The target is a bacterial TfoX N-terminal domain-containing protein, possibly represented here by a single domain.

Target sequence: MTAKDFQRIALSLDGVEEGSHMGAVDFRVGGRIFATLASVKQGYGNLMLTPEVQAEFLAERPDLFLPIHGGWGKMGMTYIRLAEADEDSLRGALHSAWKLRMDKNKKSGKSAGRRAGKAAKSR

Starting 76-residue minibinder: MTFVEIANAATSILRDYAKAAKTEEEYKSVIKAAKKLSDEVDAQEDESDAMEDVMESLMMVFLFAEESLYEWEKAN

This is the structural model for those sequences.
């Protein structure tokens, strides 16, 4: 797949807006990034996943996905190798990142006063 | 690190990148600093909306610096 394929699929999802940051294309839903083309010269798309979904993707397709370096990878941010992706795998990956952001957006508005809500009141 | 300290560190990384002479060493320096800060933030478990905004911005700078280094290395 190509960067154009990534862009086309991302924009096909409900409520997605294209933006840019430092000349790199990003894709937002509810004003928050779920995917970018900031690493396209290296052959990557970027996906904002959770650690749990990232782990599932890495287990199923270690040839396709790898964590973004540093603490972002530990938080679930993930590269996808565009050359290794087909239409179905790219659609599935982008839909997952979009769905995760949609779910976060619904909770974010209600939890504005809370930060560690994902850790189940252990905070 | 406090949120203010983290935000100041992120701002400094952005400024260093904007001032870079577009050398391999400058790209590597920004990448290293951004990775280190991202590890620090991950370790703190501060998941506030404000911290998420800072981390999103820092990530975009990091990714752009990474891409710039890749292009530089291919050309040289």

The target's site spans strands, helices and loops. M22, M48, I68, W72, M75, M77 and Y79 offer largely nonpolar surface, while R32, K41, K74, R101 and K104 supply positive charge. The binder meets it mainly through helix 3, supported by helices 1 and 2.

All binding outcomes here derive from computed assessments of predicted structures, not from measurement. Each variant mutates the incumbent, the best binder design so far.

## Variant 1

The mutation is E to S at position 67 in helix 3, where glutamate hydrogen-bonds to the backbone of target V40, K41 and Q42. By the model's reckoning, the variant binds more strongly than the starting design, and it becomes the incumbent. Serine only grazes target A38, K41 and Q42. Burying glutamate's charge may cost more than its hydrogen bonds repay.

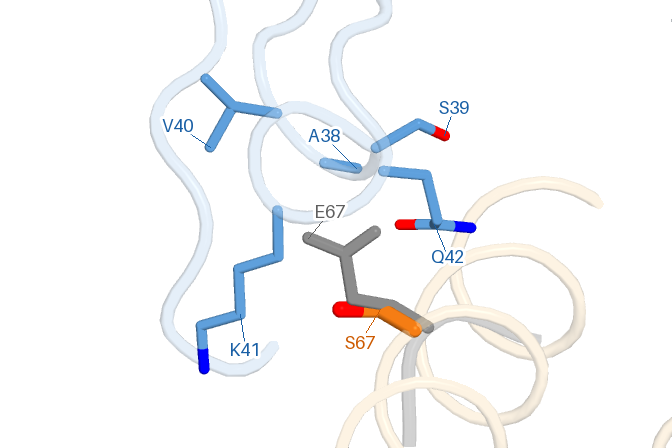
E to S at position 67, with the old side chain gray, the new one orange and target A38 through Q42 blue. The close-ups each come from a single predicted structure, whose polar contacts are dashed; the text goes by what most predictions agree on, which may be fewer bonds.

## Variant 2

K to N at position 19 accompanies E to A at position 52. The lysine touches target M22, and the glutamate forms salt bridges with target R32, R101 and K104. The pair is predicted to weaken the interaction and is dropped. Neither replacement holds a lasting contact. Lost charge pairing is a plausible cause, though neither mutation is tested alone.

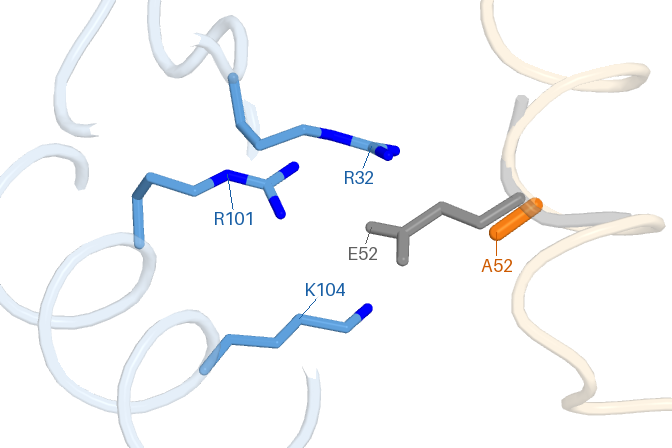
E to A at position 52, with target R32, R101 and K104.

## Variant 3

L to E at position 58 joins F to W at position 62. Both original residues contact target W72, and the phenylalanine also meets I68. Incorporating them is expected to reduce affinity, so the incumbent stays. The tryptophan adds target M77, but binder M55 loses its contact and backbone hydrogen bond with target W72. Added charge or bulk may disturb the fit around that ring.

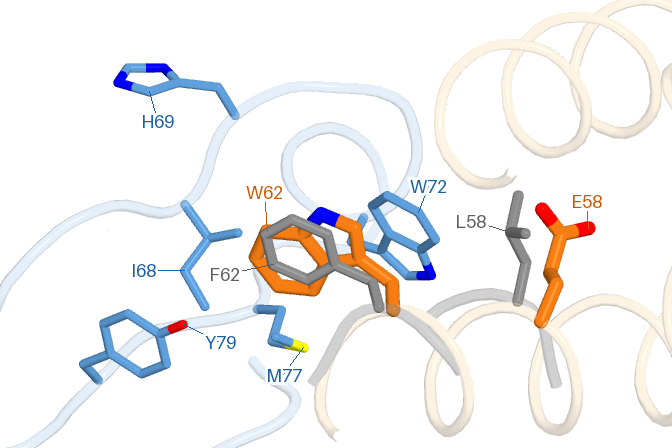
L to E at position 58 and F to W at position 62, with target I68, W72 and M77.

## Variant 4

R to Y at position 15 and L to K at position 58 replace residues touching target M22 and W72, respectively. The variant behaves in the model as a severely compromised binder and is discarded. Tyrosine keeps its partner, but lysine scarcely reaches target W72, and hydrogen bonds to target G71 and W72 disappear. A charge here may unsettle the neighbouring backbone contacts.

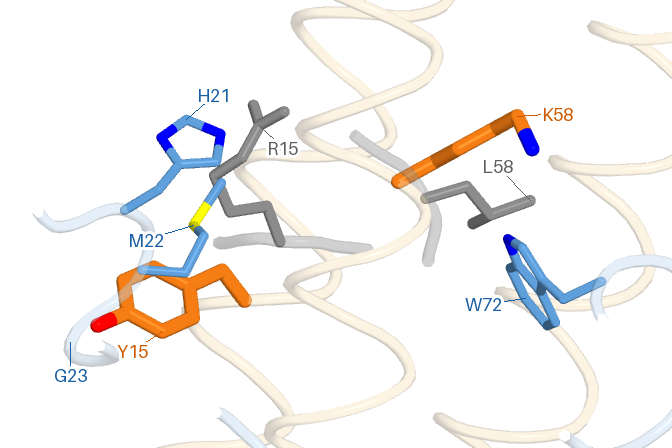
R to Y at position 15 and L to K at position 58, with target M22 and W72.

## Variant 5

E to F at position 56 comes with L to V at position 58. The glutamate pairs with target R32 and touches I33, while the leucine meets target W72. Relative to the incumbent, which stays, the predicted association weakens. Phenylalanine reaches target I33, T36 and M48, and valine retains W72. The added nonpolar contact may not offset a lost salt bridge.

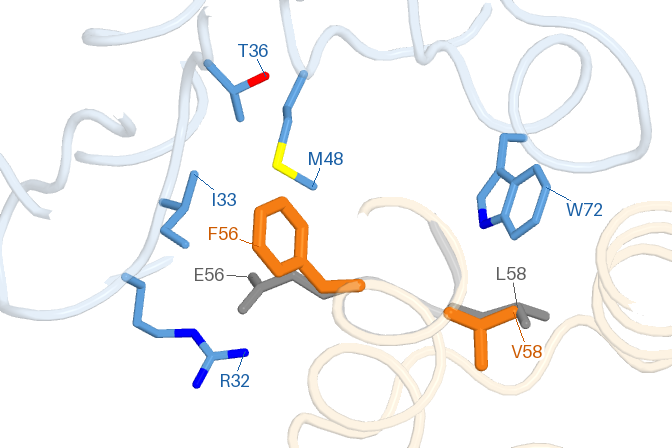
E to F at position 56 and L to V at position 58, with target R32, I33, M48 and W72.

## Variant 6

The mutations are K to V at position 35, which skims target H69, G70 and W72 from helix 2, and L to W at position 58, against target W72. The model rates this a far weaker binder, and it is set aside. Both positions keep their partners, so the contacts explain little, although tryptophan could crowd the interface.

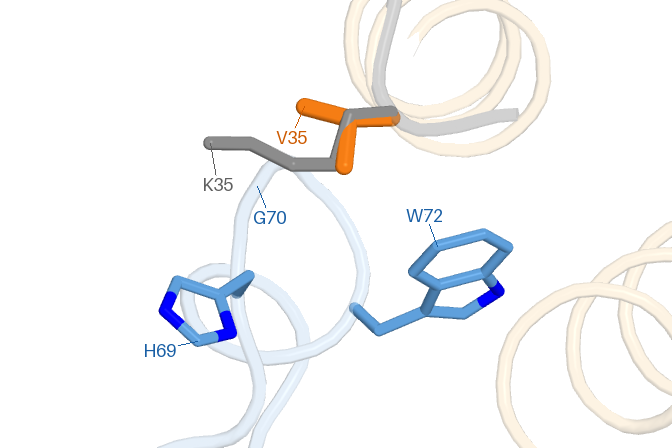
K to V at position 35, with target H69, G70 and W72.

## Variant 7

L to I at position 63 alters a helix 3 residue resting against target A38 and Y79. This conservative mutation greatly weakens the modelled interaction, so leucine stays. Isoleucine touches target A38 and S39 but misses Y79, and binder F62 loses target I68. With hydrophobicity similar, branching nearer the backbone probably spoils the fit.

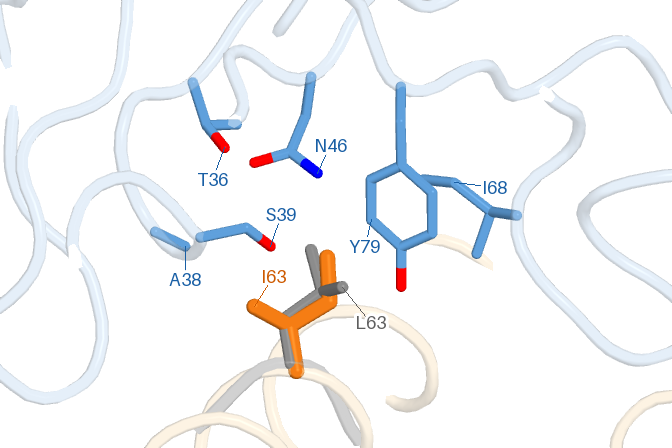
L to I at position 63, with target A38, S39, I68 and Y79.

## Variant 8

D to W at position 53 is paired with F to T at position 62. The aspartate forms a salt bridge with target R32, and the phenylalanine spans target I68 and W72. Incorporating both is expected to reduce affinity sharply, and neither is kept. Tryptophan finds no stable partner, and threonine retains only target W72. Either loss could contribute.

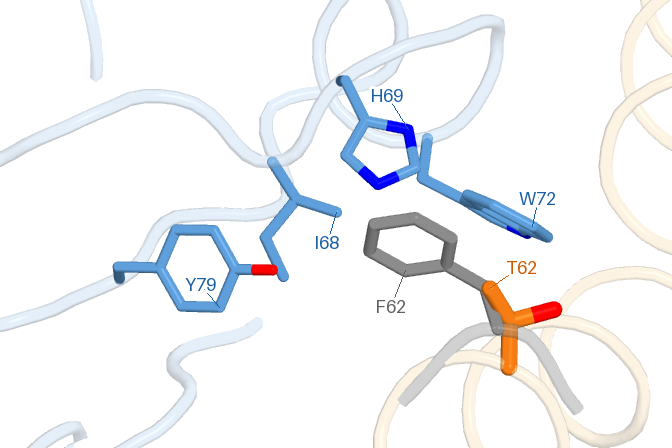
F to T at position 62, with target I68 and W72.

## Variant 9

R to N at position 15 changes a helix 1 residue lying against target M22. The variant behaves computationally much like the incumbent, which is retained. Asparagine preserves the contact, suggesting that it needs neither arginine's length nor its charge.

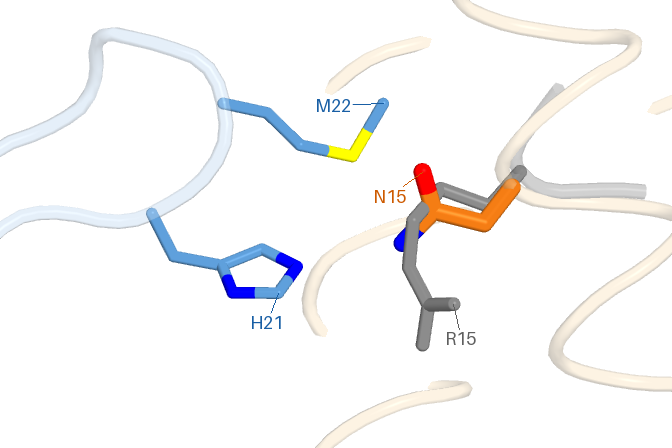
R to N at position 15, with target H21 and M22.

## Variant 10

D to K at position 53 and E to Y at position 71 replace acidic residues that meet target R32 and K41, respectively. Relative to the incumbent, the computed association is much weaker, and both are dropped. Lysine touches target R32 without a salt bridge, while tyrosine makes no sustained contact. Like-charge repulsion may be partly responsible.

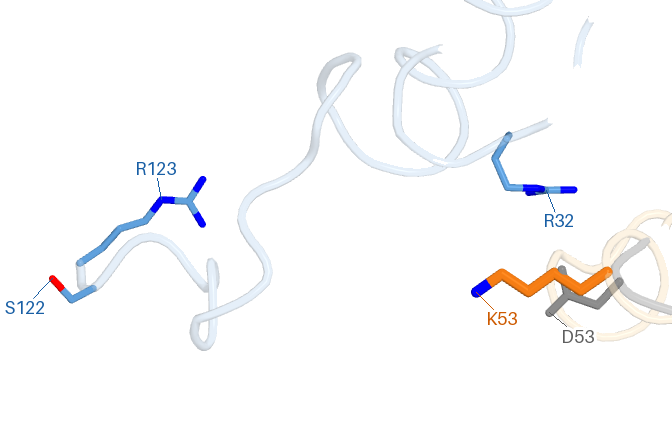
D to K at position 53, with target R32.

## Variant 11

R to H at position 15, beside target M22, accompanies F to L at position 62, against target I68 and W72. By the model's reckoning, binding is far weaker, and the incumbent stands. Histidine loses target M22, and leucine loses target I68. Leucine may be too small to span this patch, though its effect is not isolated.

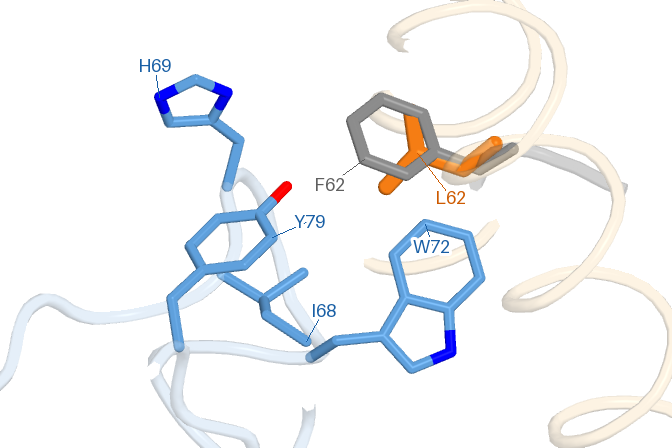
F to L at position 62, with target I68 and W72.

## Variant 12

F to Y at position 62 joins S to H at position 67. The phenylalanine contacts target I68 and W72, and the serine brushes target A38, K41 and Q42. Together they greatly weaken the predicted interaction and are discarded. Tyrosine trades target I68 for H69, while histidine contacts target K41 as binder Y70 and E71 lose it. Either larger side chain might shift helix 3.

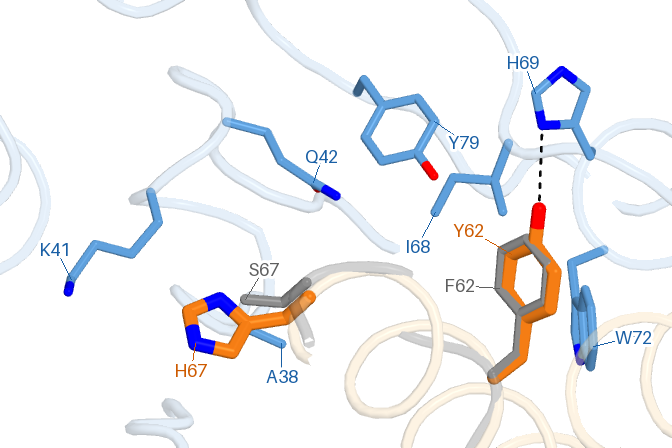
F to Y at position 62 and S to H at position 67, with target K41, I68, H69 and W72.

## Variant 13

S to E at position 38 comes with E to V at position 66. The serine hydrogen-bonds to the target's G71 backbone and touches W72, and the glutamate hydrogen-bonds to target Q42 and Y79. Incorporating these is expected to cut affinity steeply, so the incumbent stays. No reliable binding arrangement emerges, leaving the new contacts unknown and the loss of those hydrogen bonds only a possible cause.

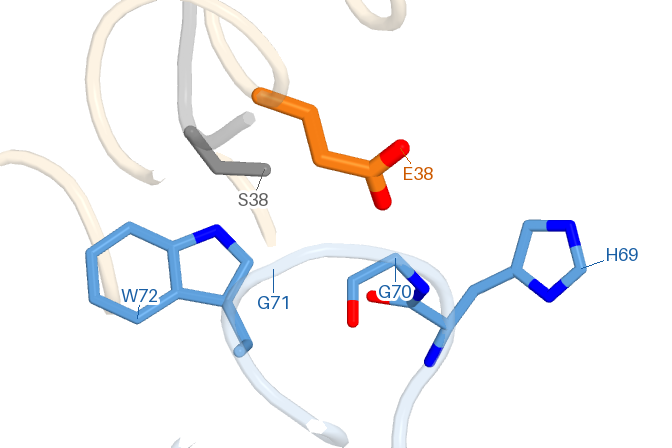
S to E at position 38, with target G71 and W72.

## Variant 14

D to V at position 42 in helix 2 accompanies L to N at position 58. The aspartate lightly touches target G71, K74 and M75, and the leucine meets target W72. The variant behaves in the model as an improved binder and becomes the incumbent. Valine settles against target G71 and M75, while asparagine keeps target W72, which binder A34 now also touches. A nonpolar neighbour may suit the methionine, but neither mutation can be credited alone.

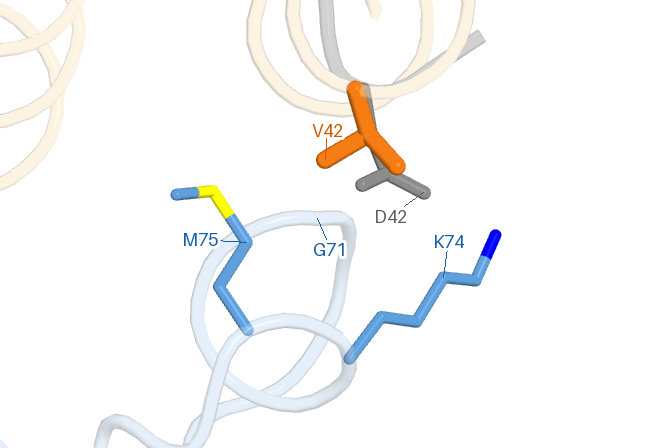
D to V at position 42, with target G71, K74 and M75.

## Variant 15

The mutations are R to G at position 15, beside target M22, and L to F at position 63, against target A38 and Y79. Relative to the new incumbent, the predicted association weakens, and neither is kept. Glycine hardly reaches its partner. Phenylalanine adds target N46 and I68, but binder M55 loses its backbone hydrogen bond to target W72. The ring may displace helix 3, or glycine may loosen helix 1.

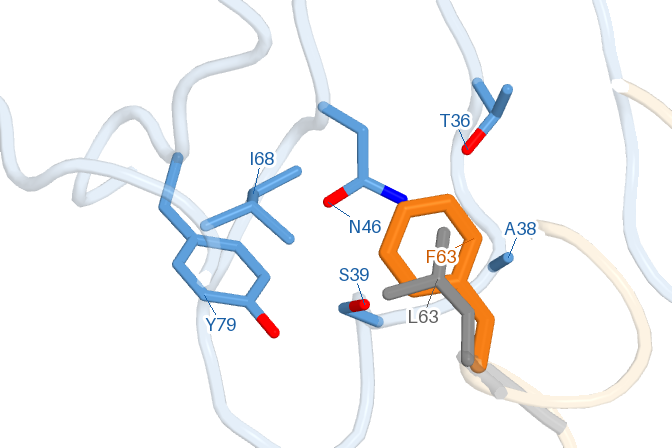
L to F at position 63, with target A38, N46, I68 and Y79.

## Variant 16

V to Y at position 42 joins E to Q at position 56. The valine contacts target G71 and M75, and the glutamate touches target I33. The pair strengthens the modelled interaction and is carried forward. Tyrosine lies along target K74 and M75, and glutamine hydrogen-bonds to the target's I33 backbone. Binder V41 and M55 gain target M75 and M77, respectively. Broader packing and the new hydrogen bond may both help.

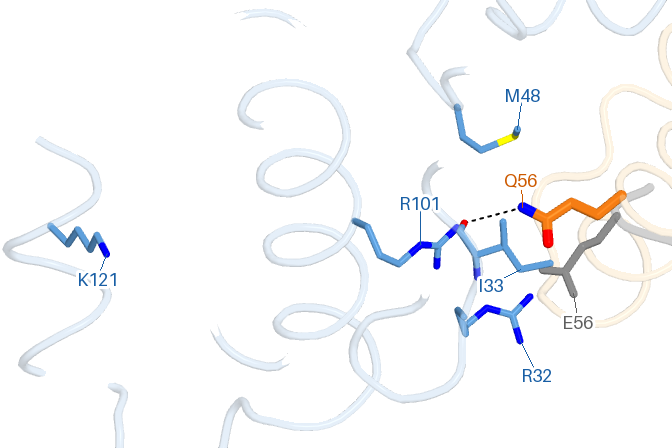
E to Q at position 56, with target R32, I33 and M48.

## Variant 17

Y to Q at position 42, against target K74 and M75, accompanies E to W at position 47, a loop residue grazing target K104. Incorporating them is expected to reduce affinity, so both are dropped. Glutamine touches target G71, K74 and M75, and tryptophan also reaches M75. However, binder V41 and M55 lose their newly gained methionine contacts, which may outweigh the additions.

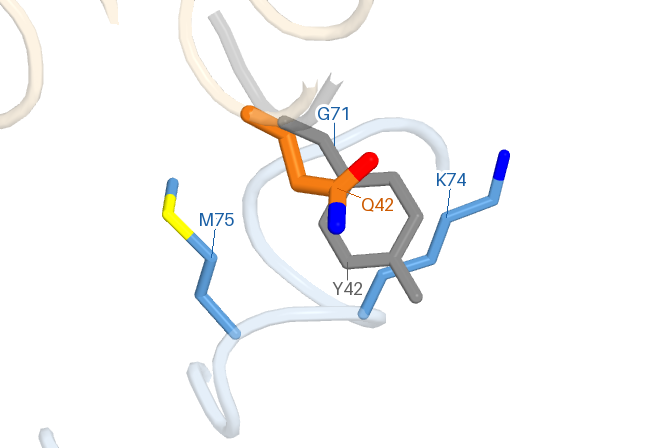
Y to Q at position 42, with target G71, K74 and M75.

## Variant 18

N to F at position 58 and E to L at position 71 replace residues touching target W72 and K41, respectively. The variant is predicted to be a much poorer binder and is not adopted. Both contacts persist, but binder K35 and V41 lose target G70 and M75, respectively. Crowding at position 58 or lost charge complementarity at position 71 could be responsible.

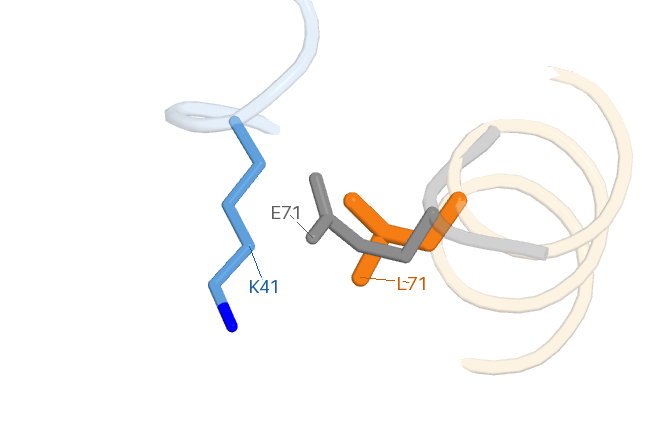
E to L at position 71, with target K41.

## The resulting design

Variant 16 is the best overall, with a confidently modelled interface and far stronger predicted binding than the start. It carries D to Y at position 42, E to Q at position 56, L to N at position 58 and E to S at position 67.

Final sequence: MTFVEIANAATSILRDYAKAAKTEEEYKSVIKAAKKLSDEVYAQEDESDAMEDVMQSNMMVFLFAESSLYEWEKAN

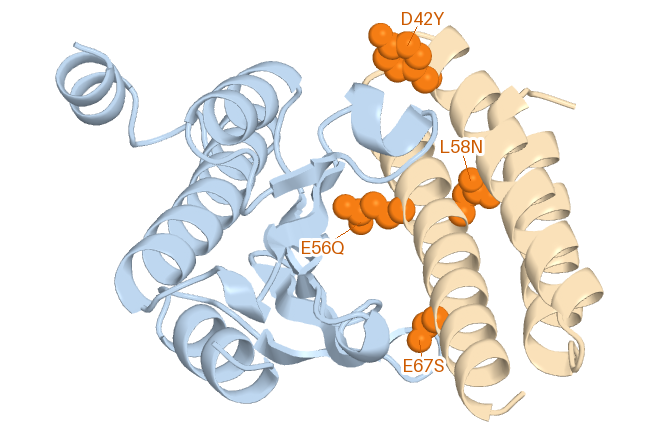
The final complex, with the target pale blue, the binder pale orange and side chains that differ from the start as orange spheres.

The predictions favor a nonpolar core of binder M55, M59, F62 and L63 against target M48, I68, W72, M77 and Y79. Shape matters: leucine is preferred at position 63, and every variant replacing F62 fares worse, although each carries another mutation. Around this core, they favor acidic binder residues at positions 52 and 53 facing the basic patch at target R32, and retention of binder S38, E66 and E71.

They also favor a small serine at position 67 and, on the evidence of paired mutations, valine or tyrosine at 42 against target M75, a hydrogen-bonding glutamine at 56 and a compact, neutral asparagine at 58. Position 15 tolerates asparagine. The choices to avoid appear to be charged or aromatic residues at 58, positive charge at 53 and isoleucine at 63.